Substitutions in a nanobody against a Paludisphaera DUF6678 family protein

Target, a DUF6678 family protein from Paludisphaera, or possibly one domain of it: MRAQERELEAWRRYVARENLVSAMNATKWREATEAMRGLAGGPPGFRIKDLQGLEPGPATVDREWIYHPRPWETIEWLDIGPDLRRDEIIATLKKVGAPISLEGGRVRIWGWLRPGVAPAFL

Starting nanobody: QVQLQESGGGLVQPGGSLRLSCAASGDISNFKSLGWYRQSPGKQRELVATINSSGHKFHVYSVKGRFTISRENAKNAWYLQMNSLKPEDTGVYYCHAAFESGRDSWGQGTQVTVSS

This is the structural model for those sequences.
């Protein structure tokens, strides 16, 4: 509990220091993950860039939409795919109201925006 | 360097409406994205709405259907129409412009207070 509180306080300081802007909250992350788990054919693959974390490698793939070792609010962005169901994924996330853009062959959900970042939101 | 100035904030009762305006003091014809952001007491600044150079609009889920971003093509200005206002919409609203160069500009903020 105290270690988690110190980690959360470090994030709040980081977010304030770097002038990050929130695009998601815990409820919206929960709705997005539930929608992806409910896709016909099973959940798509994804990769995460955490705040203060390294960018994931191009081969990084996770399919376990339930688990994240930190609160979902610490995710800077989450890339889905490549997946043949891209149009369905986009339509589903638009119904959720998630802030998404296309990044190469992947659909990106934005958790936080850095200064100067202006995604082409769908 | 483009300077931005918001106007139209104020005090309004729940269910009321406000229209925010952002005026730019320079050429914004090369913008990538124009937007509105807000910061409530004790919270981080959050995205509200954007409009890109092709006219495509995005609104976050909490304001979709209630707020509308717009831009007048002949003017150096964009707007946020805010309908069906709720107490949770209270905060300082900032306009923002992002450019292809990677530079951006922020306004100074205008207070919106929704209270009975």
């Amino acid at each position: 509990m105290r270690a988690q509180e110190r980690e959360l306080e470090a994030w709040r300081r980081y977010v304030a220091r770097e002038n990050l802007v929130s695009a998601m909250n815990a409820t919206k992350w929960r709705e997005a993950t539930e929608a992806m788990r409910g896709l016909a054919g099973g959940p798509p693959g994804f990769r995460i860039k955490d705040l203060q974390g390294l960018e994931p490698g191009p081969a990084t793939v996770d399919r376990e939409w339930i688990y994240h070792p930190r609160p979902w609010e610490t995710i800077e962005w989450l890339d889905i795919g490549p997946d043949l169901r891209r149009d369905e994924i986009i339509a589903t996330l638009k119904k959720v109201g998630a802030p998404i853009s296309l990044e190469g062959g992947r659909v990106r959900i934005w958790g936080w925006l850095r200064p100067g970042v202006a995604p082409a939101f769908l | 360097q483009v300077q931005l100035q918001e106007s139209g904030g104020g005090l309004v009762q729940p269910g009321g409406s406000l229209r925010l305006s952002c005026a730019a003091s320079g050429d914004i014809s090369n913008f990538k994205s124009l937007g509105w952001y807000r910061q409530s007491p004790g919270k981080q600044r959050e995205l509200v709405a954007t409009i890109n150079s092709s006219g495509h609009k995005f609104h976050v889920y909490s304001v979709k259907g209630r707020f509308t971003i717009s831009r007048e093509n002949a003017k150096n200005a964009w707007y946020l129409q805010m309908n069906s206002l709720k107490p949770e919409d209270t905060g300082v609203y900032y306009c923002h412009a992002a450019f292809e160069s990677g530079r951006d500009s922020w306004g100074q903020g205008t207070q919106v207070t929704v209270s009975s």

The site consists mostly of target loops, around V21–A23, G97–P99 and W112–L122. The nanobody's framework meets target V21 and S22, while its three variable loops, CDR1 to CDR3, lie along target G116–L122. Residues are numbered sequentially along each chain, not by an antibody scheme.

All structures and binding outcomes here are computed predictions, and none comes from an experiment. Each round alters the template, the best design so far, and is judged against it.

What happens when the binder takes S33T, G102R and D104S together? S33 in CDR1 grazes target A118, while in CDR3, G102 brushes target G116 and D104 hydrogen-bonds to its backbone. The set is predicted to be harmless but no help, and the template stays. T33 packs against target A118 and bonds to its backbone, but S104 lacks the aspartate's bond, and binder K32 loses contact with A118. R102 only skims the target. Gains and losses may cancel.

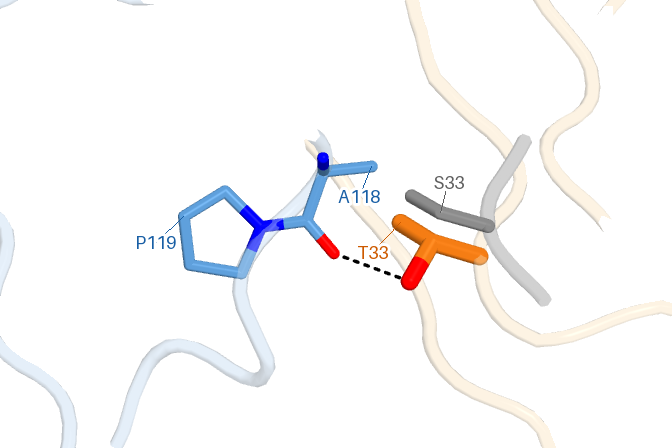
S33T is shown near target A118 and P119, with the old side chain gray, the new one orange and target residues blue. Dashes in these pictures mark polar contacts in a single prediction; some don't hold up in repeat predictions, and the text doesn't count them.

How does the binder respond to F58I, at a CDR2 residue resting against target A98, P99 and F121? It becomes a far poorer predicted binder, and the substitution is dropped. No reliable bound arrangement emerges. Isoleucine is still hydrophobic, so this patch probably needs the breadth of a flat ring, which suits proline and phenylalanine neighbours.

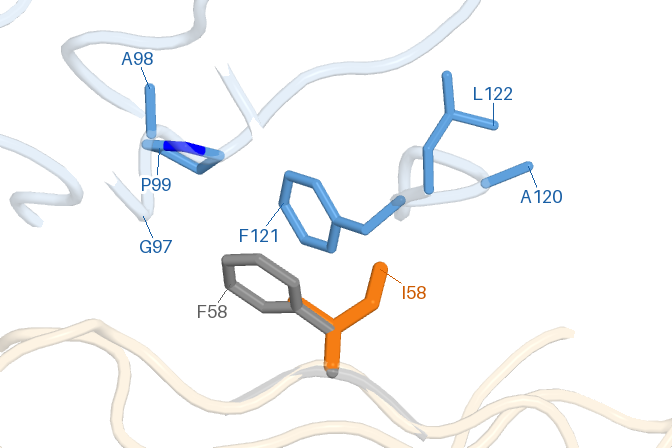
F58I is overlaid on the template's pose, with target G97, A98, P99, A120, F121 and L122.

Does G102S matter, given that this CDR3 glycine only brushes target G116? Predicted binding is essentially unchanged, so glycine stays. Serine makes the same faint contact, suggesting that the position is peripheral.

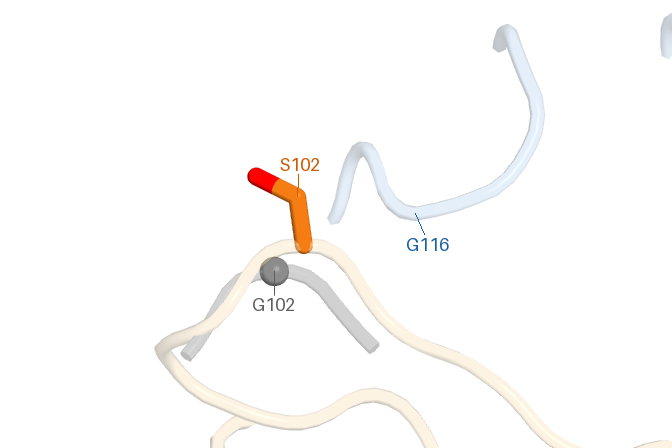
G102S is shown beside target G116.

What does S53K do at a CDR2 position with no lasting target contact? It is neutral in silico and is not adopted. The lysine finds no steady partner either, and its charge presumably stays in solvent.

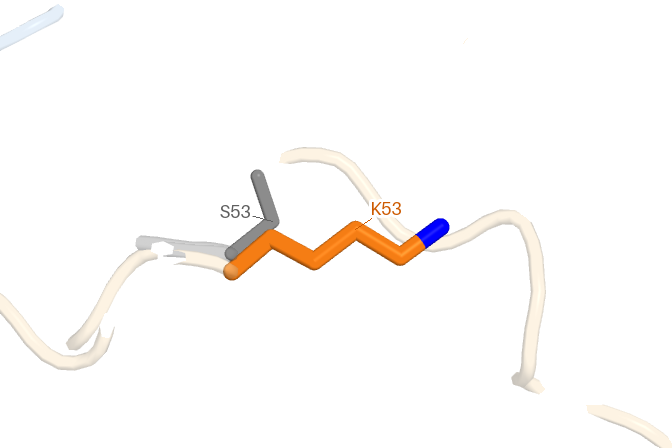
S53K is shown with no target residue near enough to draw.

What follows from D104I, which replaces the aspartate bonded to the backbone of target G116? The variant underperforms in silico and is set aside. Isoleucine lies against target P115 instead, and binder Y61 loses a hydrogen bond to target N25. A branched, nonpolar side chain may be a poor match for this stretch of polar backbone.

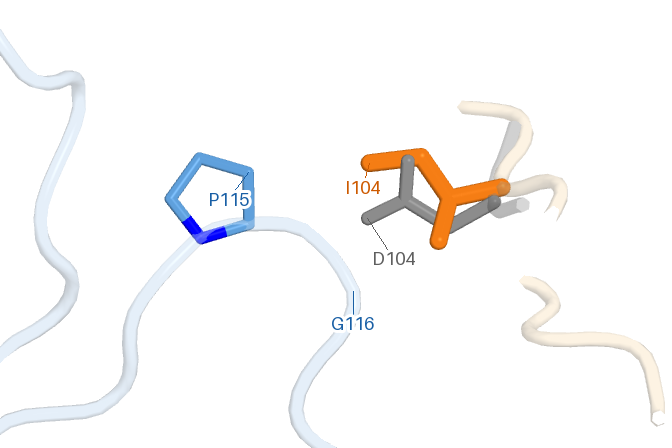
D104I is shown with target P115 and G116.

Can F31L in CDR1, with E100L and R103G in CDR3, make a difference when none of the old residues steadily touches the target? The trio is predicted to diminish binding and is discarded. The new residues make no steady contact either. Binder K32 gains a bond to the backbone of target A118, while binder Y61 loses its bond to target N25. These contacts do not clearly explain the result, though the loops may change shape.

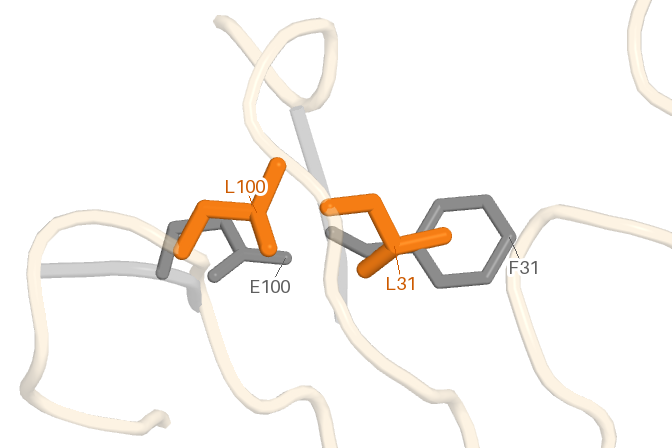
F31L and E100L are shown with no target residue in drawing range.

How does F58K fare, putting lysine where the binder's ring meets target A98, P99 and F121? It is predicted to be very harmful, so F58 remains. The variant cannot be placed on the target with confidence, plausibly because it both removes the ring and brings a charge into a nonpolar patch.

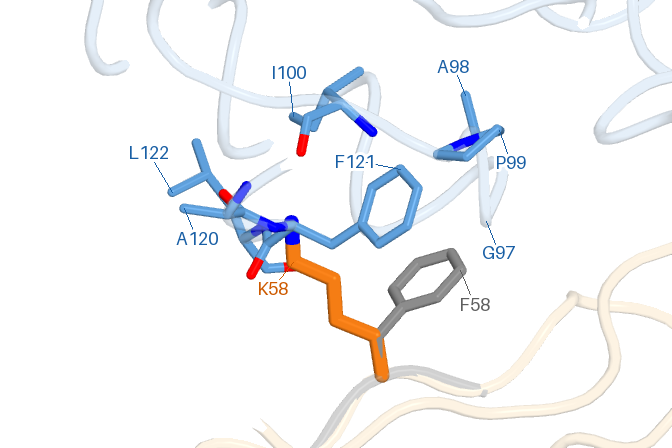
F58K is superimposed on the template's pose, among target G97, A98, P99, I100, A120, F121 and L122.

What comes of combining T50M, F58S and D104T? T50 in CDR2 lightly touches target F121, F58 covers the patch around target P99, and D104 bonds to target G116. The combination underperforms badly in silico and is rejected, with no dependable complex to inspect. Losing F58 is the likeliest cause, given the single substitutions there, but the other two may contribute.

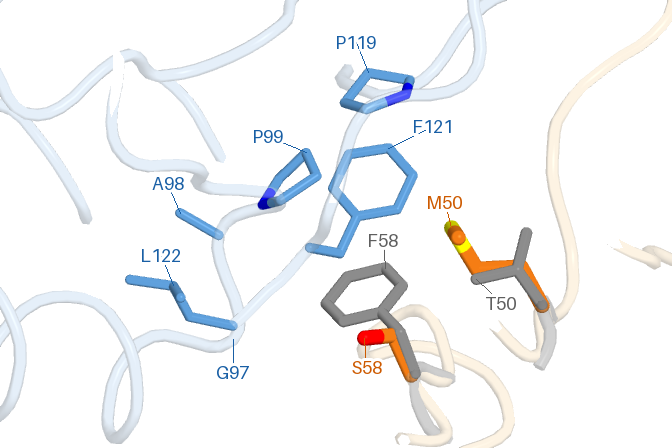
F58S and T50M are laid onto the template's pose, with target G97, A98, P99, P119, F121 and L122.

What about D104S alone, at the binder residue that bonds to the backbone of target G116? It is predicted to be harmless, without displacing the template. Serine merely grazes G116, and binder K32 loses its contact with target A118. The aspartate's bond therefore seems dispensable, and the trouble with isoleucine more likely lies in its shape or nonpolar character.

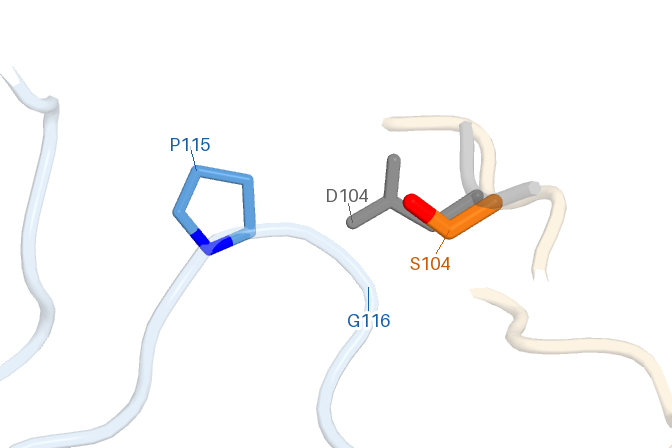
D104S is shown next to target P115 and G116.

How does H56T affect a CDR2 residue that bonds to the backbone of target F121 and leans on target L122? Modelled binding stays about level, and the template is retained. Threonine only just reaches F121, while binder K32 loses its packing against target A118 and binder Y61 its bond to target N25. Apparently none of these interactions is essential.

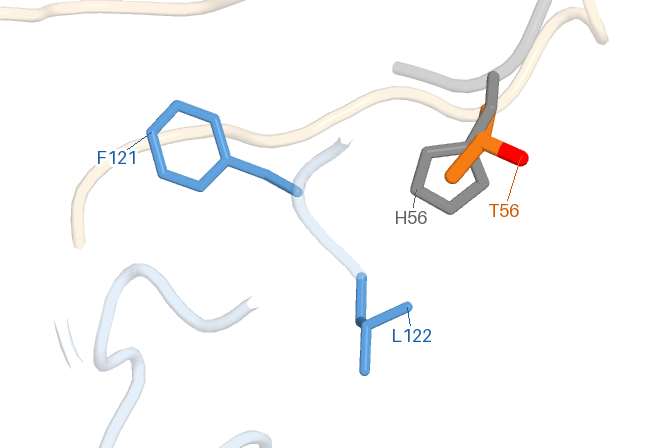
H56T is shown with target F121 and L122.

What is the effect of A98G in the binder's CDR3, where the alanine only skims target A118? It is predicted to boost binding, and this design becomes the template. Glycine skims A118 too, but binder K32 now meets target P119 and binder N52 meets target A120, while binder H56 loses its bond to target F121. Removing the methyl group may let the loops settle differently against the target.

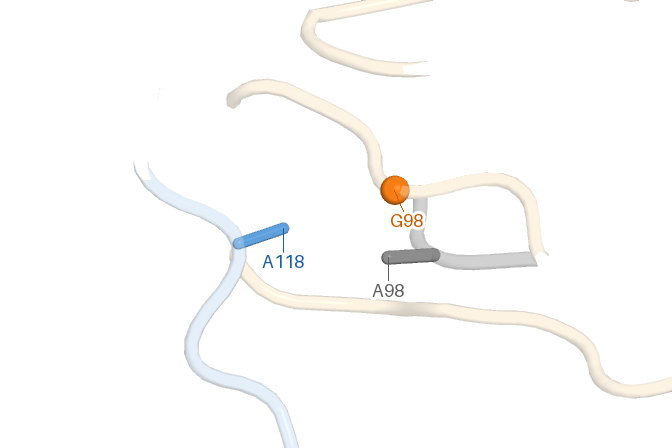
Binder A98G is shown near target A118.

How do N52W, F58H and G102A perform on this template? N52 in CDR2 contacts target A120 and bonds to the backbone of target F121, F58 covers target G97–P99 and F121, and G102 brushes target G116. The result is a much poorer predicted binder and is not kept. No trustworthy binding geometry is found. Tryptophan may crowd the interface and histidine may be too polar for its patch, but their effects cannot be separated.

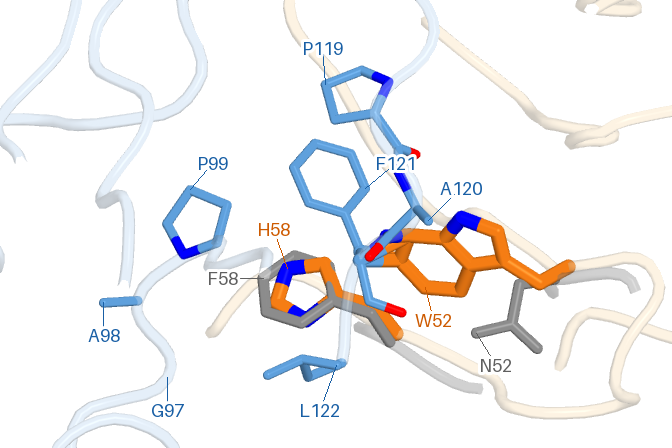
F58H and N52W are shown with target G97, A98, P99, P119, A120, F121 and L122.

What if N52V replaces the binder asparagine that touches target A120 and bonds to target F121? This is predicted to be harmful, and the template stands. Valine keeps the A120 contact but cannot form the bond. Its nonpolar branches probably sit poorly beside the target's backbone.

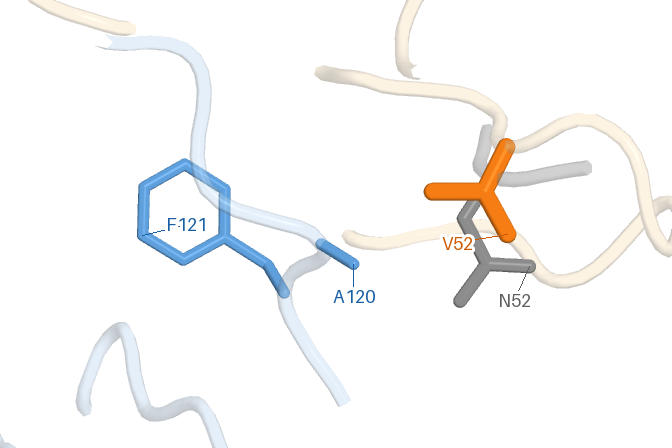
N52V is shown beside target A120 and F121.

And how does N52F do at that same contact with target A120 and F121? It sharply diminishes predicted binding and is dropped. The nanobody has no convincing placement, which suggests that there is too little room here for a ring.

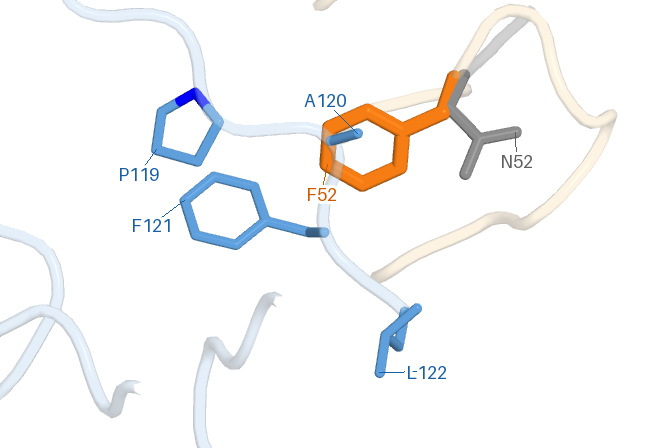
N52F is overlaid on the template's pose, with target P119, A120, F121 and L122.

What results from S33W, T50I and H56F? In the template, S33 sits against target A118 and T50 against target F121, which H56 touches lightly. The set is predicted to be severely harmful and is discarded. No credible complex is obtained. All three side chains grow, so crowding is plausible, although no single one can be blamed.

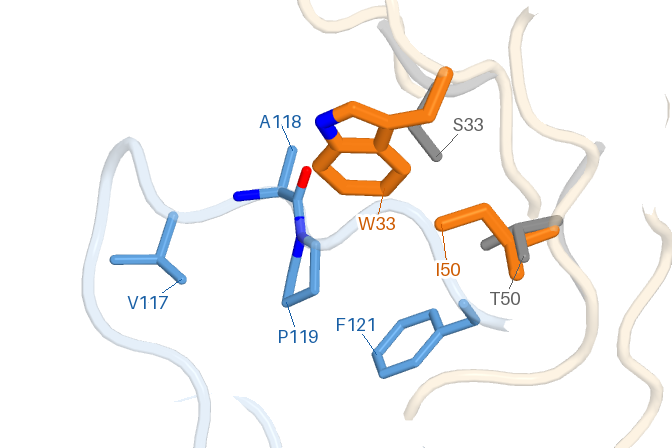
S33W and T50I are placed on the template's pose, with target V117, A118, P119 and F121.

Where do N52S, H56N and D104N lead? Binder N52 contacts target A120 and bonds to target F121, H56 grazes that same F121, and D104 bonds to target G116. This variant outperforms the template by a wide margin in silico and replaces it. S52 keeps the A120 contact, N56 rests on target L122, and N104 lies against G116. The old bonds from positions 52 and 104 are gone, but binder S33 gains one to the backbone of target P119. Compact, neutral polar residues may allow a closer fit, though the credit belongs to the set.

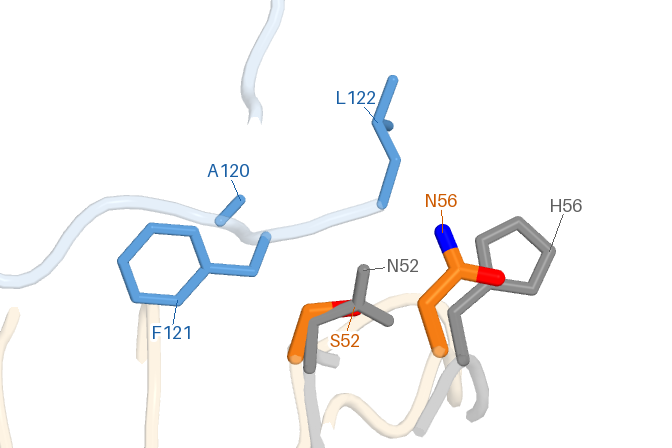
N52S and H56N are shown with target A120, F121 and L122.

Does reversing a charge with K57E matter, where the CDR2 lysine only brushes target L122? Predicted binding hardly moves, and lysine stays. Glutamate makes the same marginal contact, so charge here seems unimportant.

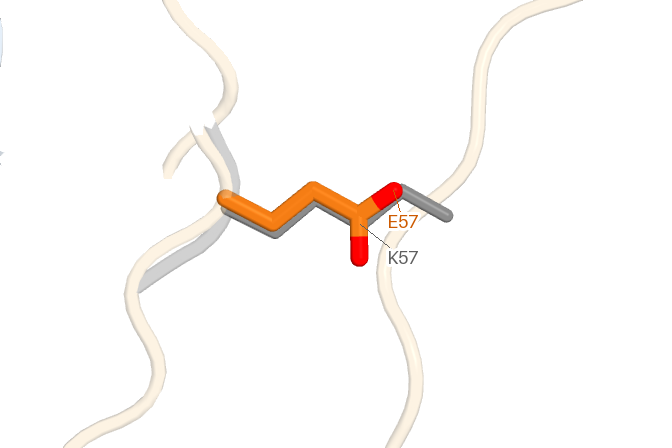
K57E is shown with no target residue close enough to include.

The best design carries A98G, N52S, H56N and D104N. It is a far better predicted binder than the starting nanobody, and its interface is modelled with confidence.

Final nanobody: QVQLQESGGGLVQPGGSLRLSCAASGDISNFKSLGWYRQSPGKQRELVATISSSGNKFHVYSVKGRFTISRENAKNAWYLQMNSLKPEDTGVYYCHAGFESGRNSWGQGTQVTVSS

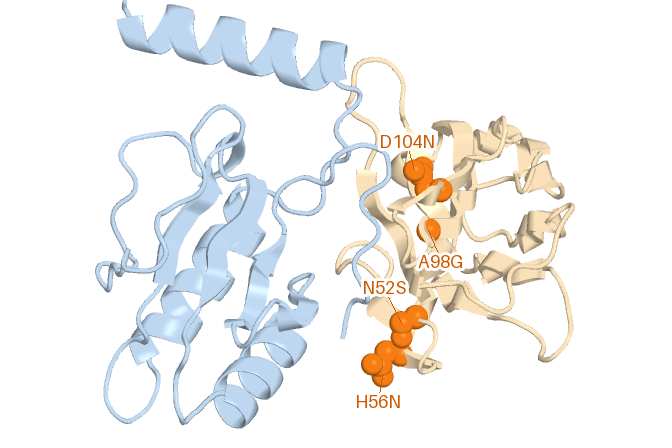
The whole final complex is shown with the target pale blue, the binder pale orange and the side chains that differ from the start as orange spheres.

For this target, the predictions favor phenylalanine at binder position 58, spread over target G97–P99 and F121. Every variant that replaces it is a far poorer predicted binder. The framework supplies another part of the interface, untested by substitution: binder Y37, R45 and W106 surround target V21, binder R45 and L47 form backbone bonds with target S22, binder Q44 meets target V15 and W112, and binder Y61 meets target K28.

Along target G116–L122, the predictions favor compact, mostly polar binder residues: S33 and T50 as they start, glycine at 98, and S52, N56 and N104 as a group. Overall fit seems to count for more than any one side-chain hydrogen bond. They disfavor valine or an aromatic ring at 52, isoleucine at 104, enlarging 33, 50 and 56 together, and the combination of F31L, E100L and R103G. The single substitutions tried at binder positions 53, 57 and 102 leave predicted binding about where it is.